# Side-chain changes in a nanobody against a Balneolaceae cupin

The target was a cupin domain-containing protein from Balneolaceae, possibly just one domain of it. The binding site lay mostly on β-strands and adjoining loops, where hydrophobic side chains sat among histidines and charged residues.

Target sequence: MTVKEIKKQLESSKNPVAKAFHIGDHFKVLLFGFKKGMKLEDHKAHHPTKLLVIEGDVIYHQNKKDIRLKQHDEVDIPAEVAHSVGALEDSMILLTQG

Starting nanobody (VHH), 126 residues: QVQLVESGGGLVQPGGSLRLSCAASGFTFYDDPNYSVGWFRQAPGQGLEAVAAINAFLGETYYADSVKGRFTISRDNSKNTLYLQMNSLRAEDTAVYYCAASSAPYLRYEDDVAYWGQGTLVTVSS

Numbering is sequential along each chain and follows no antibody scheme. All structures and effects described here are predictions from a structural model, unverified by experiment.

At the start, the binder's CDR1 lay against target Ala18 and Lys19. CDR2 reached target Lys28, Leu30, Gln97 and the stretch from Lys44 to His46, while CDR3 covered target Asn15, Phe32 and Leu40 through His43. Each step was compared with the parent sequence, meaning the best design up to that point.

## Step 1: Leu58Gln/Glu60Asn/Arg108Lys/Asp112Asn

When introduced into this binder, Leu58Gln/Glu60Asn/Arg108Lys/Asp112Asn was predicted to impair binding. In CDR2, Leu58 had rested on target Leu30, and Glu60 had hydrogen-bonded to target Gln97. In CDR3, Arg108 and Asp112 had bonded to the target's Asp42 backbone and Asn15, respectively. The variant could not be placed reliably, so no single change could be blamed, and the parent sequence stood.

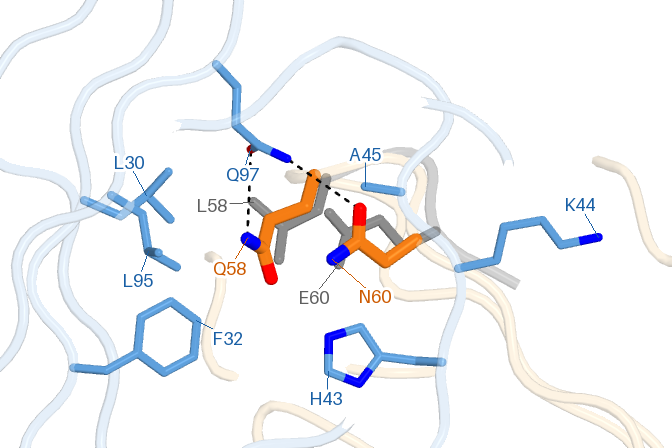
Glu60Asn and Leu58Gln near target Leu30, Lys44 and Gln97, with old side chains in gray, new ones in orange and target residues in blue. In every panel, a dashed line is a polar contact in that particular model; only those that persist from model to model count as bonds in the text.

## Step 2: Gly59Asp

The Gly59Asp variant probably bound more strongly, according to the model. This CDR2 glycine had offered only a backbone hydrogen bond to target His46, whereas aspartate bonded to target His47. A carboxylate is a good acceptor for a histidine ring, which may explain the gain. Binder Leu58 also acquired a backbone hydrogen bond to target Gln97, and binder Asp112 a salt bridge with target Lys14. Asp59 was carried forward.

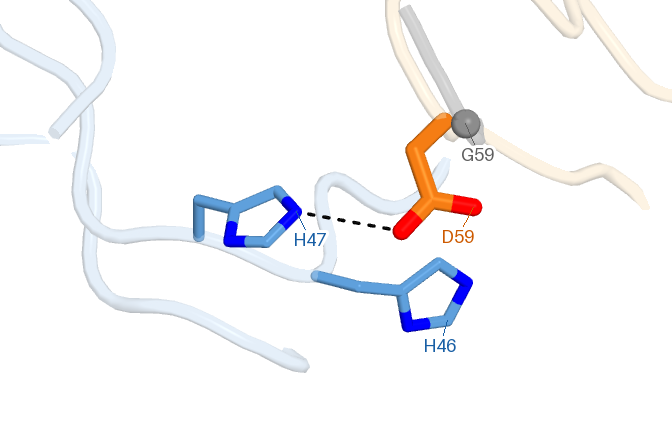
Gly59Asp beside target His46 and His47.

## Step 3: Glu60Ile

Introduced into the binder, Glu60Ile left the predicted affinity about the same. Isoleucine lay against target His43, Lys44 and Ala45, as glutamate had, but could not hydrogen-bond to target Gln97. Binder Asp59 gained backbone pairing with target His46, while CDR3 gained some packing and lost some. These effects may have cancelled, and the change was not kept at this step.

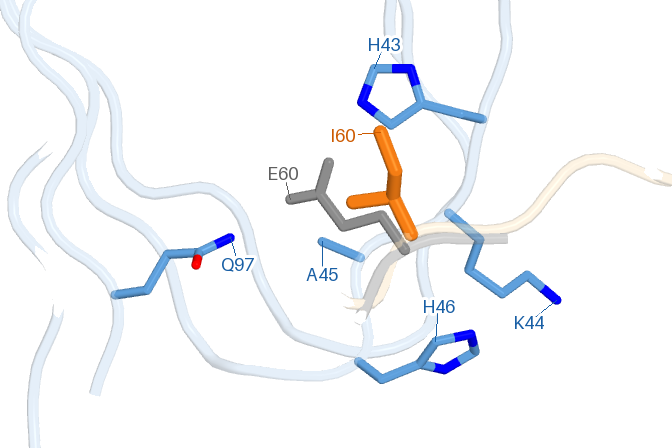
Glu60Ile with target His43, Lys44, Ala45 and Gln97.

## Step 4: Leu58Ile/Glu60Ile/Ala104Ile/Glu110Ala

With Leu58Ile/Glu60Ile/Ala104Ile/Glu110Ala in the binder, predicted binding went up. The isoleucines kept their predecessors' target partners: Leu30, Phe32 and Gln97 for position 58, His43 through Ala45 for position 60, and Asn15 for position 104 in CDR3. Binder position 110 made no lasting contact before or after.

Nearby, binder Asp59 and Thr61 settled against target His46, with Asp59 also pairing backbone to backbone, although CDR3 lost a few contacts. β-branched residues favor extended backbones and might have steadied CDR2 along the target strand, but the credit belonged to the set. All four changes entered the parent sequence.

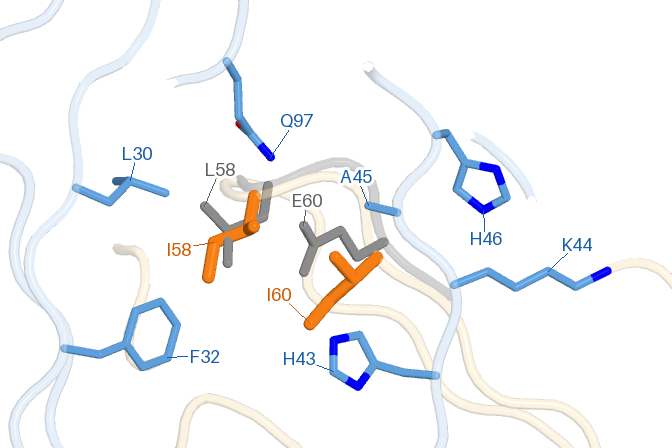
Glu60Ile and Leu58Ile with target Leu30, Phe32, His43 through His46, and Gln97.

## Step 5: Thr61Gln

Thr61Gln impaired binding in the model. Both residues at this CDR2 position paired with the backbone of target Lys44 and hydrogen-bonded to target His46, but only threonine also packed against that histidine. The longer, more flexible glutamine apparently preserved the polar contacts without the close fit, so Thr61 stayed.

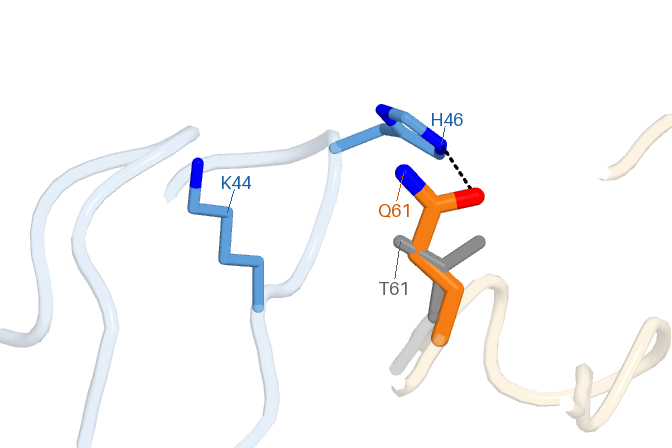
Thr61Gln next to target Lys44 and His46.

## Step 6: Ile104Pro

The Ile104Pro variant was expected to bind less strongly. Either residue touched target Asn15, so the contacts did not explain the loss. Proline restricts the backbone and removes its amide hydrogen, which may have been awkward directly before binder Pro105. Ile104 was retained.

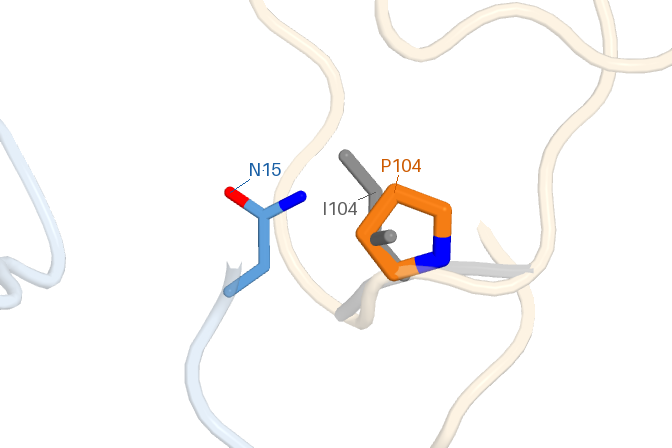
Ile104Pro beside target Asn15.

## Step 7: Asp112His

Introduced into the binder, Asp112His gave a lower computed affinity. This CDR3 position only grazed target Asn15 with either side chain, leaving no clear explanation in the contacts. The negative charge or an influence on loop shape might have mattered. The parent sequence kept Asp112.

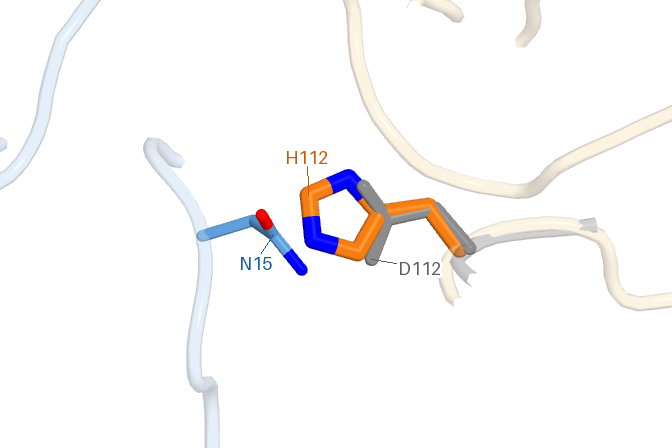
Asp112His near target Asn15.

## Step 8: Phe57His/Thr61Glu/Ile104Gln/Asp112His

When Phe57His/Thr61Glu/Ile104Gln/Asp112His was made, predicted binding fell sharply and the pose shifted. Phe57 in CDR2 had covered target Ala20, Ile23 and Leu30, whereas histidine merely brushed target Ile23 and Lys28. Binder Glu61 lost the backbone pairing with target Lys44.

Binder Gln104 found hydrogen bonds to target Gln9 and Ala18, and binder His112 one to target Ser13, but these evidently did not compensate. Weaker CDR2 anchoring was a plausible cause, though the four changes could not be disentangled. None was kept.

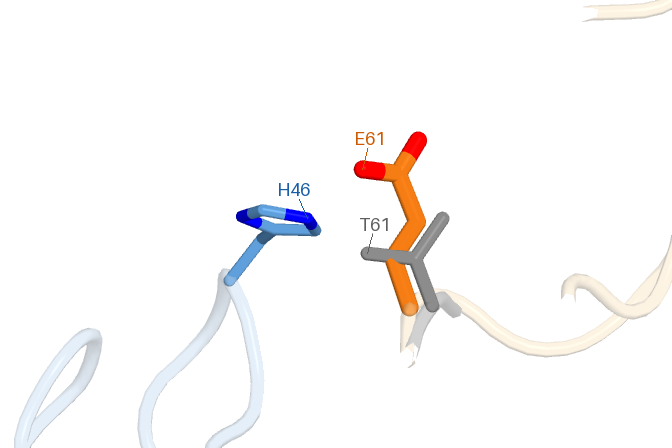
Thr61Glu near target His46, with the old binder laid onto the new pose.

## Step 9: Ile60Leu

When introduced into this binder, Ile60Leu was predicted to weaken binding. Leucine still reached target His43 and Ala45 but lost target Lys44. Since the two side chains are isomers, shape was the likely issue: branching next to the backbone seemed to fit this strand better than branching one carbon farther out. Ile60 stayed.

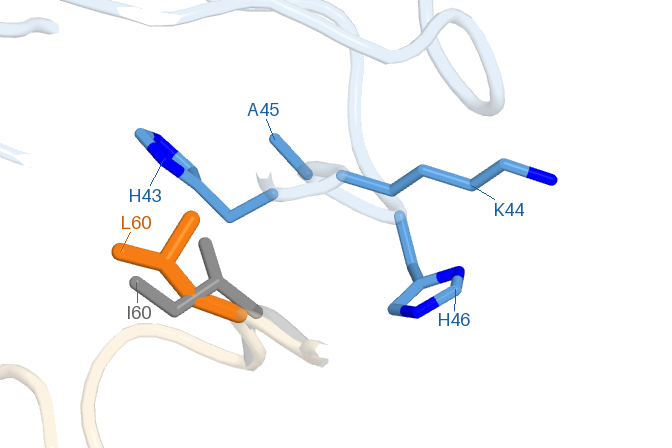
Ile60Leu along target His43, Lys44, Ala45 and His46.

## Step 10: Tyr106Leu

The Tyr106Leu variant was predicted to bind more strongly. The CDR3 tyrosine had stretched across target Leu40 through His43, hydrogen-bonding to the backbone of target Glu41 and Asp42. Leucine touched only target His43, while binder Arg108 gained a hydrogen bond to the target's Asp42 backbone.

The smaller residue may have let the arginine settle against that stretch. In any case, the side chain with wider contacts was not the favored one, and Leu106 joined the parent sequence.

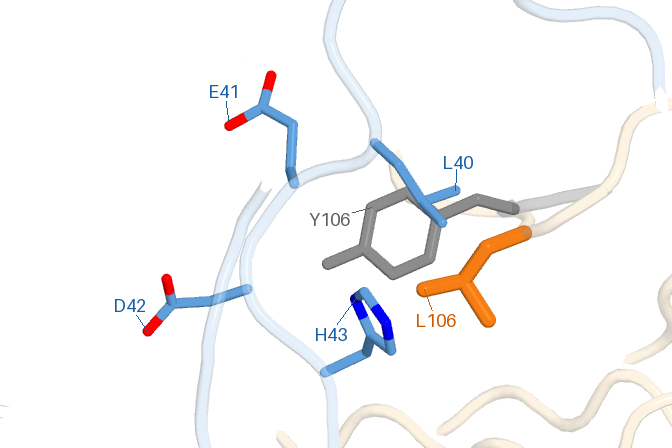
Tyr106Leu with target Leu40, Glu41, Asp42 and His43.

## Step 11: Pro105Ile

Introduced into the binder, Pro105Ile gave a modelled affinity that was roughly conserved. The CDR3 proline sat on target Pro16 and Phe32, and isoleucine extended that footprint to target Val17, Ala18 and Leu40. Extra packing may have been offset by the loss of proline's rigidity. Pro105 remained.

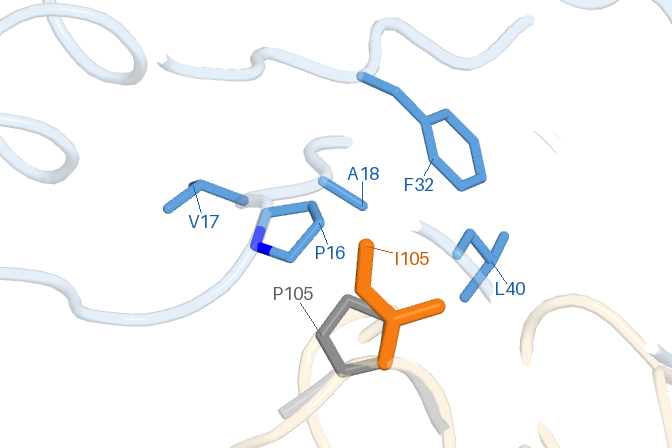
Pro105Ile among target Pro16, Val17, Ala18, Phe32 and Leu40.

## Step 12: Leu106Ile

With Leu106Ile in the binder, computed binding went down. The side chain traded target His43 for target Glu41, and binder Pro105 picked up target Leu40. Both tyrosine and leucine had reached His43, so leaving that ring was a plausible cost. Leu106 was kept.

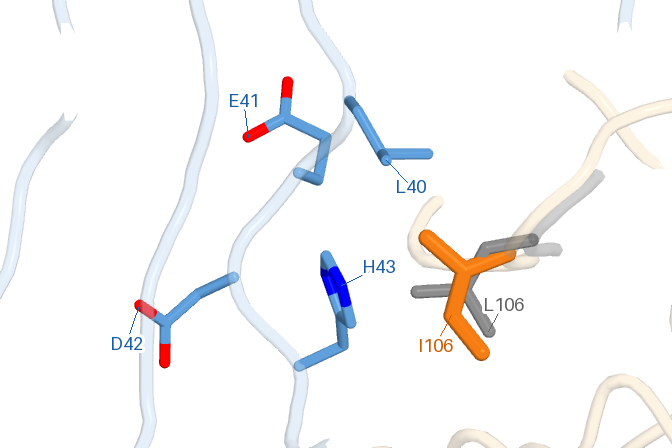
Leu106Ile beside target Leu40 through His43.

## Step 13: Pro33Phe/Ile58His/Leu106Asn/Asp112Trp

Pro33Phe/Ile58His/Leu106Asn/Asp112Trp severely impaired predicted binding and produced a different pose. Position 33 in CDR1 left target Ala18 and Lys19 for target Asp25 through Lys28. Binder His58 had no stable partner, while binder Trp112 lay on target Ala18, Phe32 and Leu40, and binder Asn106 still met target His43. The bulky new aromatics and the loss of Ile58 may together have disfavored the earlier arrangement. The set was dropped.

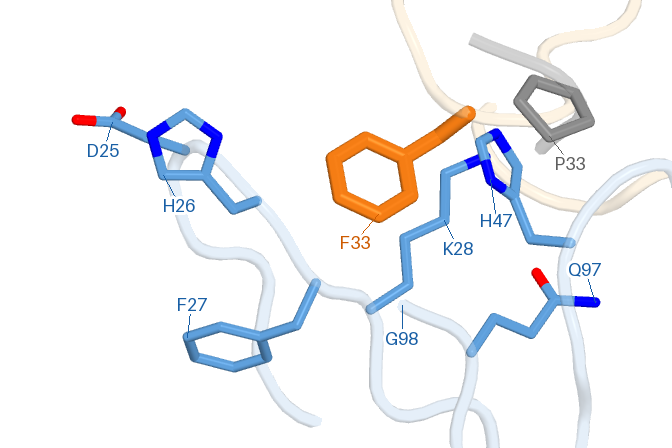
Pro33Phe near target Asp25 through Lys28 and His47, with the old binder laid onto the new pose.

## Step 14: Pro33Tyr/Ile58Met/Asp59Thr/Asp112Glu

The Pro33Tyr/Ile58Met/Asp59Thr/Asp112Glu variant was expected to bind far less strongly. It replaced the binder residues facing target Ala18 and Lys19, Leu30 and Phe32, and His46 and His47 all at once, along with the peripheral Asp112. No dependable pose emerged, so there were no new contacts to interpret. The parent sequence was unchanged.

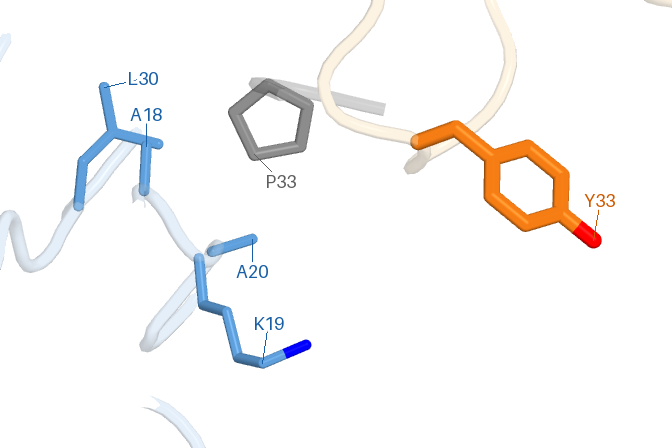
Pro33Tyr near target Ala18, Lys19, Ala20 and Leu30, with the variant laid onto the earlier design's pose.

## Step 15: Phe57Lys

Introduced into the binder, Phe57Lys gave a predicted affinity that was badly compromised. The backbone hydrogen bond to target Lys28 survived, but the packing against target Ala20, Ile23 and Leu30 disappeared. This single change suggested that covering the hydrophobic patch mattered greatly, and a positive charge near target Lys28 may have added to the penalty. Phe57 stayed.

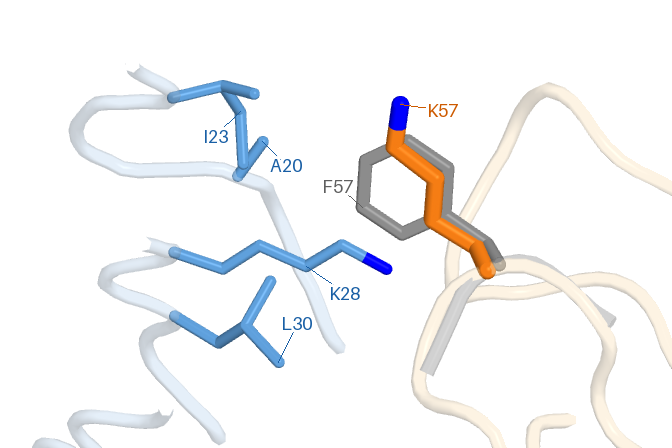
Phe57Lys with target Ala20, Ile23, Lys28 and Leu30.

## Step 16: Pro33Val

When Pro33Val was made, modelled binding went down. Valine kept target Ala18 and Lys19 and even added target Leu30, so lost contacts were not the explanation. Proline may have helped hold CDR1 in a suitable shape, and it was retained.

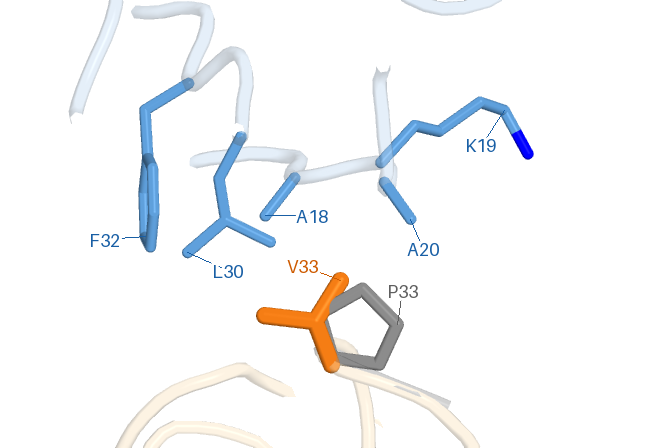
Pro33Val near target Ala18, Lys19, Ala20, Leu30 and Phe32.

## Step 17: Pro105Val

When introduced into this binder, Pro105Val had essentially no effect on predicted binding. Valine stayed on target Phe32 and exchanged target Pro16 for Leu40. Together with the isoleucine variant, this suggested that several aliphatic shapes could serve here. The parent sequence kept proline.

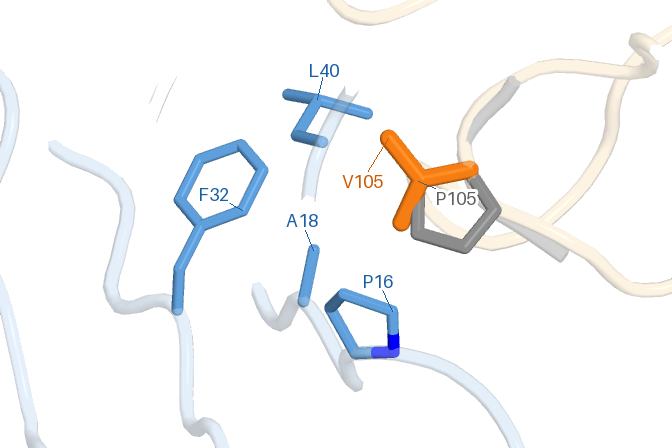
Pro105Val among target Pro16, Ala18, Phe32 and Leu40.

## Step 18: Ile60Asp

The Ile60Asp variant probably bound much less strongly, according to the model. Aspartate hydrogen-bonded to target His43 but gave up target Lys44 and Ala45. Its neighbors suffered too: binder Ile58 lost target Phe32, and binder Asp59 lost its backbone pairing with target His46.

Charge alone was an unlikely cause, since glutamate had matched isoleucine in an earlier parent sequence. More likely, aspartate lacked enough nonpolar length to lie along the strand. Ile60 was kept.

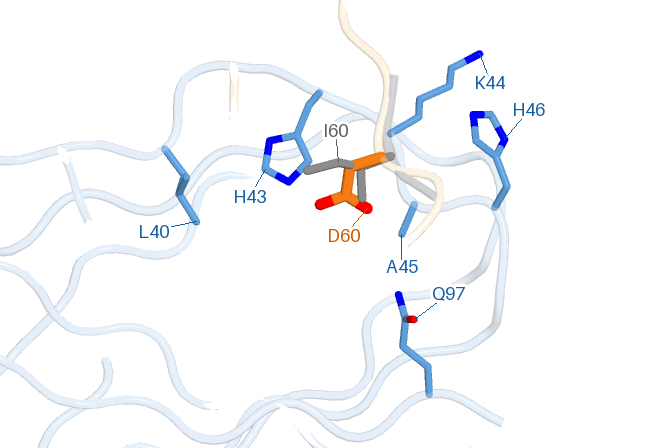
Ile60Asp with target Leu40, His43 through His46, and Gln97.

## The resulting design: Leu58Ile/Gly59Asp/Glu60Ile/Ala104Ile/Tyr106Leu/Glu110Ala

The best design was the one from step 10, which also carried the changes from steps 2 and 4. Its predicted binding was far better than that of the starting nanobody, and its interface was modelled with confidence.

Final sequence: QVQLVESGGGLVQPGGSLRLSCAASGFTFYDDPNYSVGWFRQAPGQGLEAVAAINAFIDITYYADSVKGRFTISRDNSKNTLYLQMNSLRAEDTAVYYCAASSIPLLRYADDVAYWGQGTLVTVSS

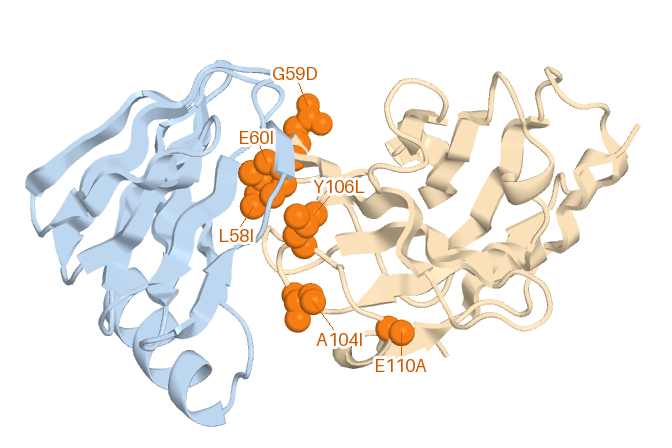
The whole final complex, with the target in pale blue, the binder in pale orange and side chains that differ from the start as orange spheres.

## What this target wants from a binder

The predictions favored an interface built around binder positions 57 to 61 in CDR2. Phe57 and Ile58 supplied hydrophobic cover for target Ala20, Ile23, Leu30 and Phe32, and Asp59 offered a hydrogen-bond partner to target His47. Position 60 needed a side chain spanning target His43 through Ala45, as isoleucine and glutamate did. Compact Thr61 fitted against target His46, and backbone hydrogen bonds tied the segment down.

In the binder's other loops, the model preferred proline to valine at 33, isoleucine to proline at 104, and aspartate to histidine at 112. Leucine against target His43 was the favored choice at 106, while 105 accepted proline, valine or isoleucine against target Phe32. Binder Asn34, Arg108 and Tyr109 added hydrogen bonds to target Ala18, Asp42 and Glu41, respectively, though none was changed alone.

The predictions argued most clearly against lysine at 57 and aspartate at 60, and also against glutamine at 61 and isomer swaps away from Ile60 or Leu106. Combinations that moved or unsettled the pose all fared worse. Overall, the model favored preserving the close fit of CDR2 over simply adding contacts.